Student: The target is a HEPN domain-containing protein from the TACK group.

Target sequence: MMEMSIFAKFAKKYFEESEKDLERATRAFNVNDYSQAVFYAQQSVEKGVKAMLEFKKKVVYNHGPELISIFSDTFSSEWREEYNTIVEALEYLTEYYTRARYPFLFRGEVYGPSDIITKDIAEKGIELAKKTIKVVKDFLRRNNII

Starting minibinder: SNNFVIDADSLTLDDLYNLVEYYRLVKKSGEESEDYVQGFRDAVRRAIESHPGISEEEREELLRLLDEQ

Here is the predicted structure of the unmutated complex.
């Protein structure tokens, strides 16, 4: 059997770490730590996307909005409908992750990140992360990485 | 098509060493085009040269390792 390329090895490791982060998100949700659930869900999705990018020999050390455009450009010629779920997950989780970075004022009161991440926000984030991981897993299986 | 998106500001010293080693493994494999290998080297070189948080000694060592072989 031919040995895996370094790109394939990195892709596999990114995916394994994405699965661990999804499990961490689920545990945080189950103990009502919704801000941590969103944090780990975002990390899970990001690493899953990086696994797919690494398989395509895209060496990316960047975060946030740029990742959406990199993913979309990389897969544009071989786009699958289920990749829309990945874009949705990146958009949703980056928005809530970014919005919750700093305390803010509203009508004279100071709010922190944990004040704005509700159960419903975290539940949707985890749902999108689970769907993303399934799409990434199917991709890596089709390409004999896992 | 830009195969390398490396934001130097987001990297630790260990990340830079890992990138140099990653480049060297890809080059040594002989499996990628000359253009891809050159692009990888150029991207890693730029990240080392522009990195705001490493010492001049660390920068010189990384560049030496990048050019080795």
């Amino acid at each position: 059997m031919m040995e895996m390329s370094i790109f394939a090895k990195f892709a596999k490791k990114y995916f394994e770490e994405s699965e661990k982060d999804l499990e961490r998100a689920t545990r945080a949700f189950n103990v009502n730590d919704y801000s941590q659930a969103v944090f780990y869900a975002q990390q899970s999705v990001e690493k899953g996307v990086k696994a797919m990018l690494e398989f395509k020999k895209k060496v990316v050390y960047n975060h946030g909005p740029e990742l959406i455009s990199i993913f979309s450009d990389t897969f544009s010629s071989e786009w699958r409908e289920e990749y829309n779920t990945i874009v949705e997950a990146l958009e949703y989780l980056t928005e809530y992750y970014t919005r919750a970075r700093y305390p803010f004022l509203f009508r004279g009161e100071v709010y922190g990140p944990s004040d704005i991440i509700t159960k419903d926000i975290a539940e949707k984030g985890i749902e999108l992360a689970k769907k993303t991981i399934k799409v990434v897993k199917d991709f890596l299986r089709r390409n004999n990485i896992i | 098509s830009n195969n390398f998106v490396i934001d130097a500001d987001s990297l630790t010293l260990d990340d830079l060493y890992n990138l140099v080693e990653y480049y060297r493994l890809v080059k040594k494999s002989g499996e990628e085009s000359e253009d891809y290998v050159q692009g990888f080297r150029d991207a890693v070189r730029r990240a080392i040269e522009s990195h705001p948080g490493i010492s001049e000694e660390e920068r010189e060592e990384l560049l030496r390792l990048l050019d080795e072989q």

All structures and binding outcomes here are computed, not measured.

Binder L19, in the first helix, rests against target Y61. Does L19E give the target a stronger partner?

Tutor: No, a far weaker one is predicted, with no reliable placement on the target. Burying a charge against that aromatic ring is probably costly.

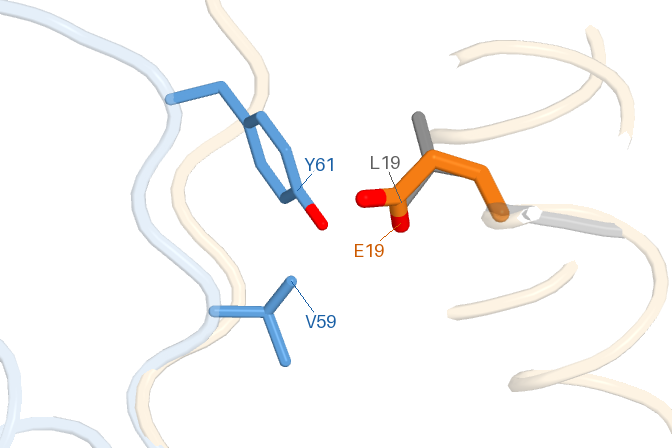
L19E laid onto the earlier pose near target V59 and Y61, with the old side chain gray, the new orange and the target blue. Only one of the repeated predictions is pictured each time, with dashes for its possible hydrogen bonds; the discussion ignores those that don't recur across predictions.

Student: Could L19I, at that same Y61 contact, cost the binder some grip?

Tutor: No, the predicted grip stays about the same. Isoleucine still meets Y61, suggesting that hydrophobic character matters more than exact shape. The starting design remains our template, the best so far.

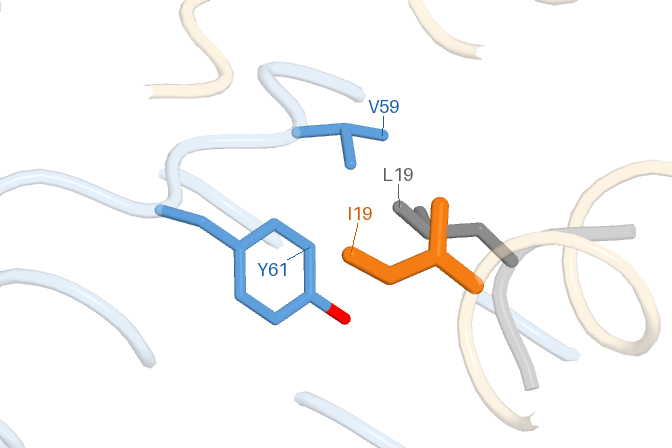
L19I with target V59 and Y61.

Student: Binder I6, in the strand, also touches target Y61. Would I6L make a poorer binder?

Tutor: No, it is predicted to be about as good. Leucine keeps the contact. Binder D15 now touches Y61 while binder D7 loses its backbone hydrogen bond there, changes that may offset each other.

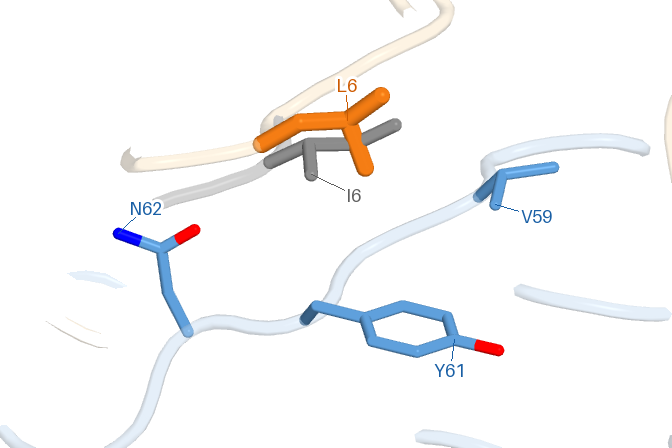
I6L with target V59, Y61 and N62.

Student: Binder S1 grazes target K58. In the second helix, Y36 lies against target F7 and K57, hydrogen-bonding to K57's backbone, and F40 touches target V59. Is S1Y/Y36V/F40M tighter or looser?

Tutor: Far looser in the prediction, with no dependable pose. Losing both aromatic rings may hollow out the interface, but the mutations' effects can't be separated.

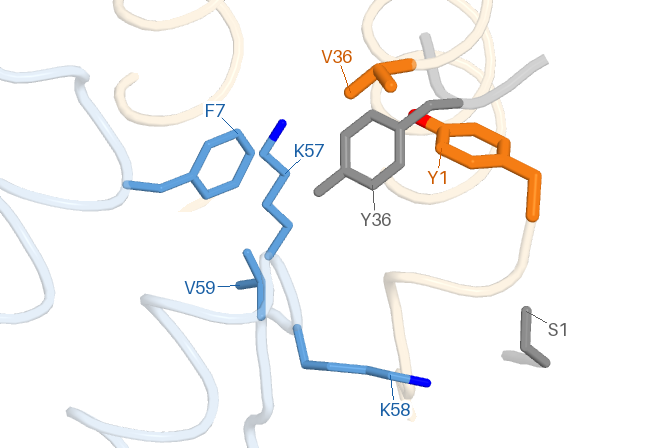
Y36V and S1Y with target F7, K57, K58 and V59.

Student: Binder N3, in the opening loop, hydrogen-bonds to target K58 and pairs backbones with V59. Does N3R make a stronger partner?

Tutor: No, a weaker one is predicted. Arginine keeps the backbone pairing but loses the K58 bond. This spot may prefer asparagine's short, neutral amide.

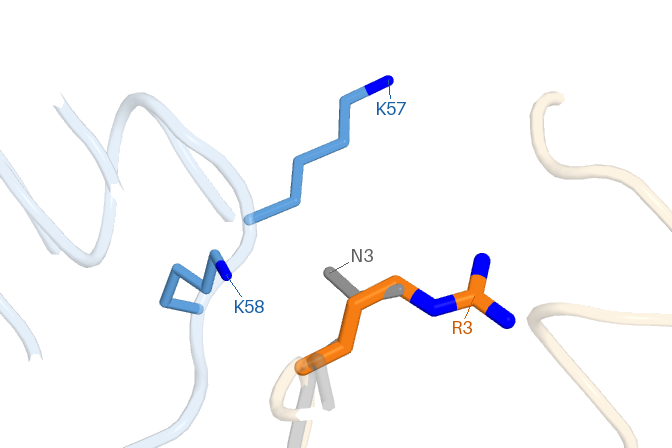
N3R with target K57 and K58.

Student: Binder Y17, in the first helix, has no lasting target contact. Could Y17R cost some grip?

Tutor: No, the modelled grip holds, although binder I6 slips off target Y61. Arginine makes no lasting contact either, which probably explains the tolerance.

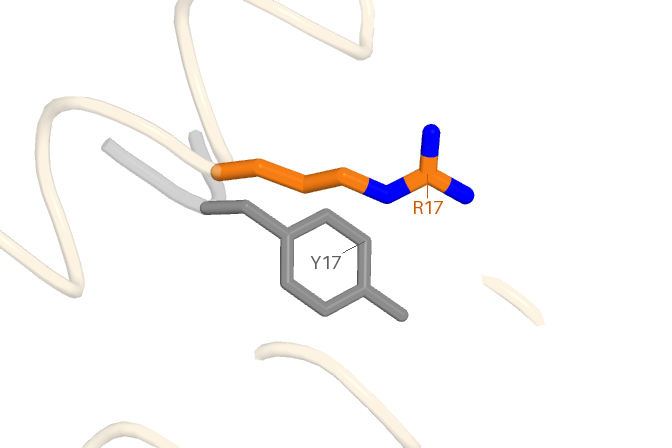
Y17R, with no target residue close enough to draw.

Student: In that helix, binder Y22 touches target I6, F7, F10, E54 and V59, hydrogen-bonding to E54. Suppose Y22R were present: a poorer binder?

Tutor: No, a better one is predicted, and it becomes the template. Arginine retains the F7, F10 and V59 contacts and forms a salt bridge with E54. Its long stem probably suits the hydrophobic patch while its tip pairs with the acid. Binder D7 also reaches target N62, though it nears the like-charged E66.

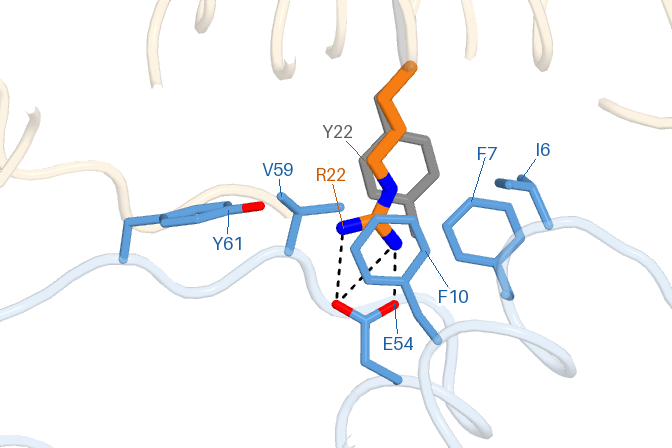
Y22R with target I6, F7, F10, E54, V59 and Y61.

Student: Binder F40 leans on target V59. Relative to the new template, is F40G tighter or looser?

Tutor: Much looser, as modelled. The V59 contact goes, as do those of binder I6 with target Y61 and binder D7 with N62. Glycine likely leaves a cavity and destabilizes the helix.

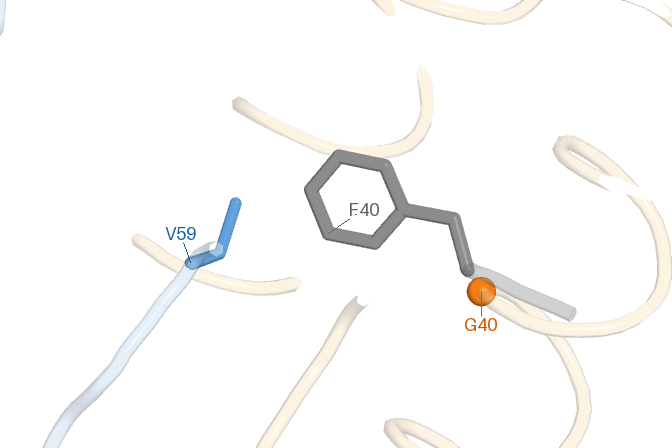
F40G with target V59.

Student: Does Y36Q, replacing the ring that meets target F7 and K57, give a stronger partner?

Tutor: No, a far weaker one is expected, with no trustworthy pose. Glutamine can hydrogen-bond but presumably can't replace the ring's broad packing surface.

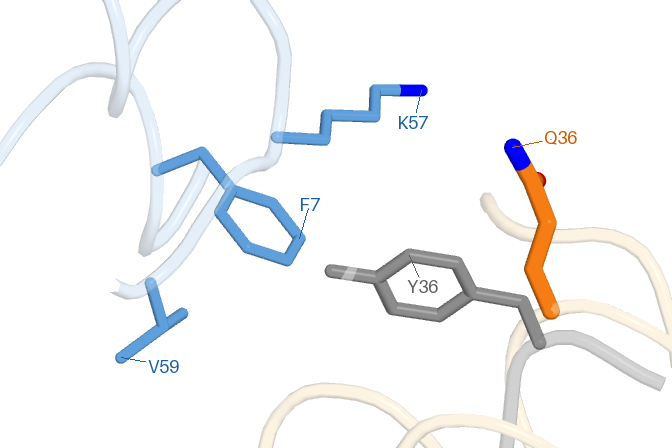
Y36Q with target F7, K57 and V59.

Student: Binder N3 and strand residue F4 both contact target V59, while R22 spans the hydrophobic patch to E54. Could N3K/F4Y/R22W cost some grip?

Tutor: Yes, the predicted grip loosens greatly, and no convincing complex emerges. Tryptophan can't form the salt bridge and may crowd the site, but any of these mutations could contribute.

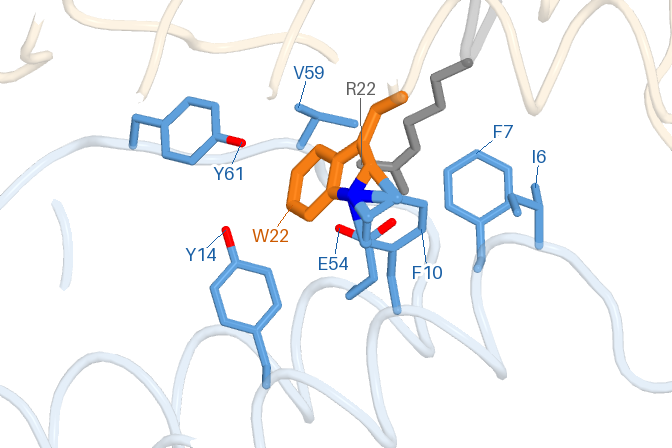
R22W with target I6, F7, F10, Y14, E54, V59 and Y61.

Student: Suppose binder N3, backbone-paired with target V59, carried N3T. Would binding be poorer?

Tutor: Yes, poorer by prediction. Threonine keeps that pairing, so the contacts don't explain the loss. Asparagine may better suit the loop's shape.

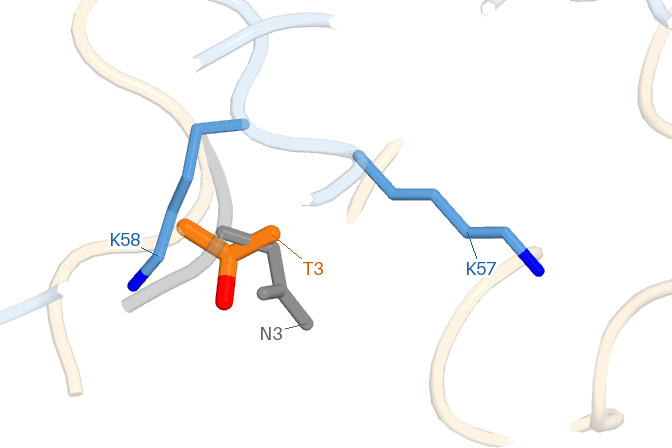
N3T with target K57 and K58.

Student: Binder L25, in the first helix, only brushes target I6. Is L25M tighter or looser?

Tutor: Neither; predicted affinity roughly matches the template's. Methionine settles against I6, but this seemingly peripheral contact adds little.

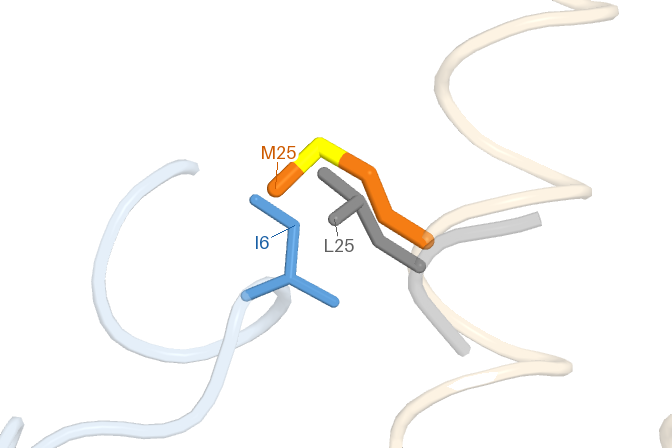
L25M with target I6.

Student: Binder N3 pairs with target V59, binder I6 touches target Y61, and loop residue E31 skims target S5. Does N3A/I6V/E31D make a stronger partner?

Tutor: No, a much weaker one is computed. A3 and V6 only graze the target, and D31 has no lasting contact. Binder F40 gains target F7, but binder positions 3, 5 and 7 lose their backbone bonds, and D7 leaves target N62. The strand pairing seems to come undone, though no single mutation can be blamed.

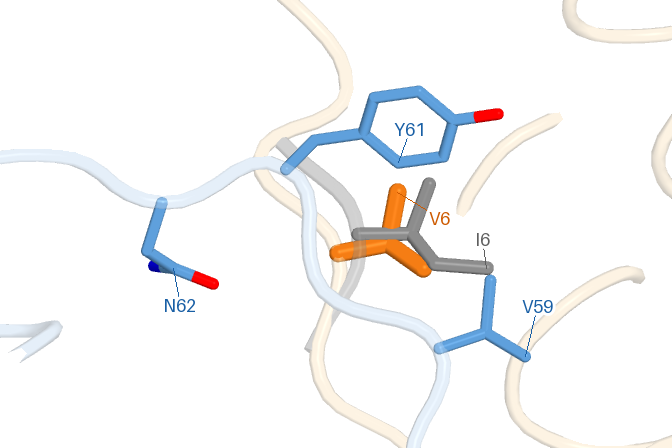
I6V with target V59, Y61 and N62.

Student: Binder A8, in a loop, and L13, in the first helix, make no lasting contact, while E31 skims target S5. Could A8P/L13A/E31D cost some grip?

Tutor: No, the predicted grip tightens, and all three mutations enter the template. None holds a target contact, but binder D7 no longer sits near target E66. Less repulsion or a stiffer loop might help; which mutation matters is unresolved.

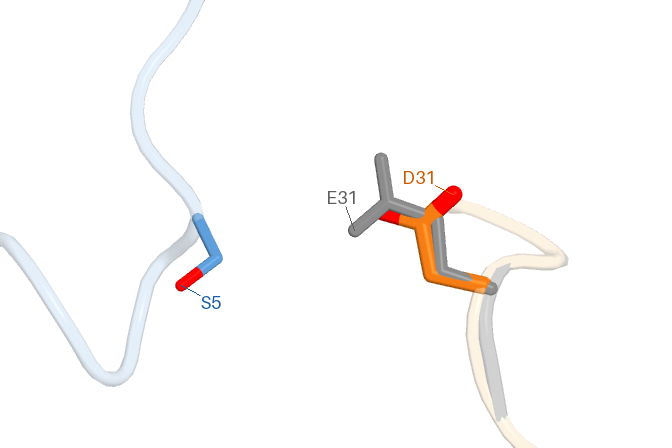
E31D with target S5.

Student: Binder V5, in the strand, pairs backbones with target V59 and Y61 and touches V60 and I70. Would V5Y make a poorer binder?

Tutor: No, a better one is expected, so it joins the template. Tyrosine keeps those contacts, perhaps covering V60 and I70 more fully. The gain comes despite binder I6 losing its contact with target Y61 and binder D7 its backbone bond there.

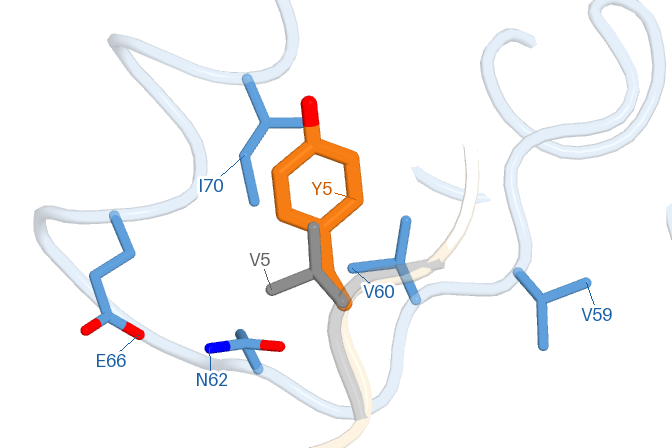
V5Y with target V59, V60, N62, E66 and I70.

Student: Binder D15, in the first helix, has no lasting target contact. Is D15E tighter or looser?

Tutor: Tighter, by prediction, and it is kept. E15 stays off the target, yet binder I6 and D7 regain their Y61 contacts, and binder L25 settles against target I6. Glutamate favors helices more than aspartate does, so the benefit may be indirect.

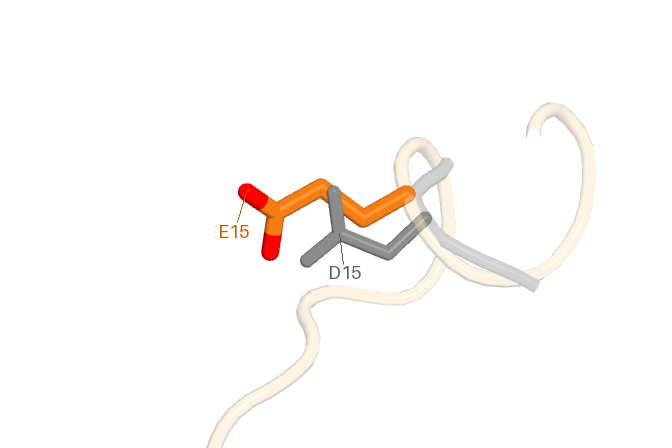
D15E, with no target residue close enough to draw.

Student: Which design is best overall?

Tutor: The one carrying V5Y/A8P/L13A/D15E/Y22R/E31D. It is predicted to bind far better than the start, with a confidently modelled interface.

Final sequence: SNNFYIDPDSLTADELYNLVERYRLVKKSGDESEDYVQGFRDAVRRAIESHPGISEEEREELLRLLDEQ

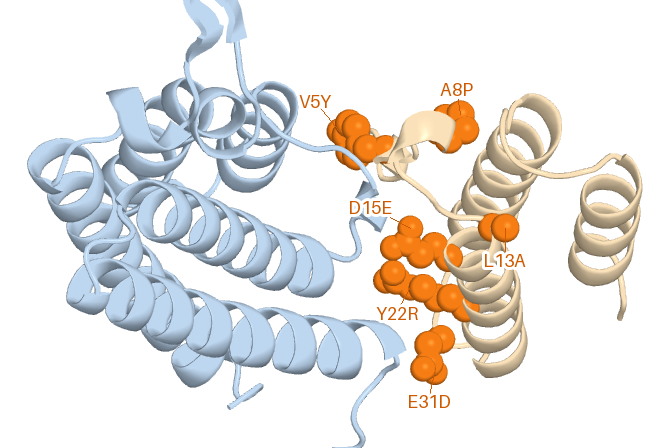
The final complex, with the target pale blue, the binder pale orange and the changed side chains as orange spheres.

Student: What does this target want from a binder?

Tutor: The predictions favor backbone pairing with target V59 and Y61 through binder positions 3, 5 and 7, with asparagine at 3 and tyrosine at 5 over target V60 and I70. They favor leucine or isoleucine at binder 6 and 19 against target Y61, and arginine at binder 22, reaching past target F7 and F10 to E54. Binder Y36 appears to need its ring against target F7 and K57, and binder F40 its bulk against target V59. Binder F4 on target V59 and the salt bridge from binder E32 to target K57 persist, though neither is tested alone.

The predictions disfavor glutamate at 19, arginine or threonine at 3, shrinking the side chains at 36 or 40, and combinations that undo the strand pairing.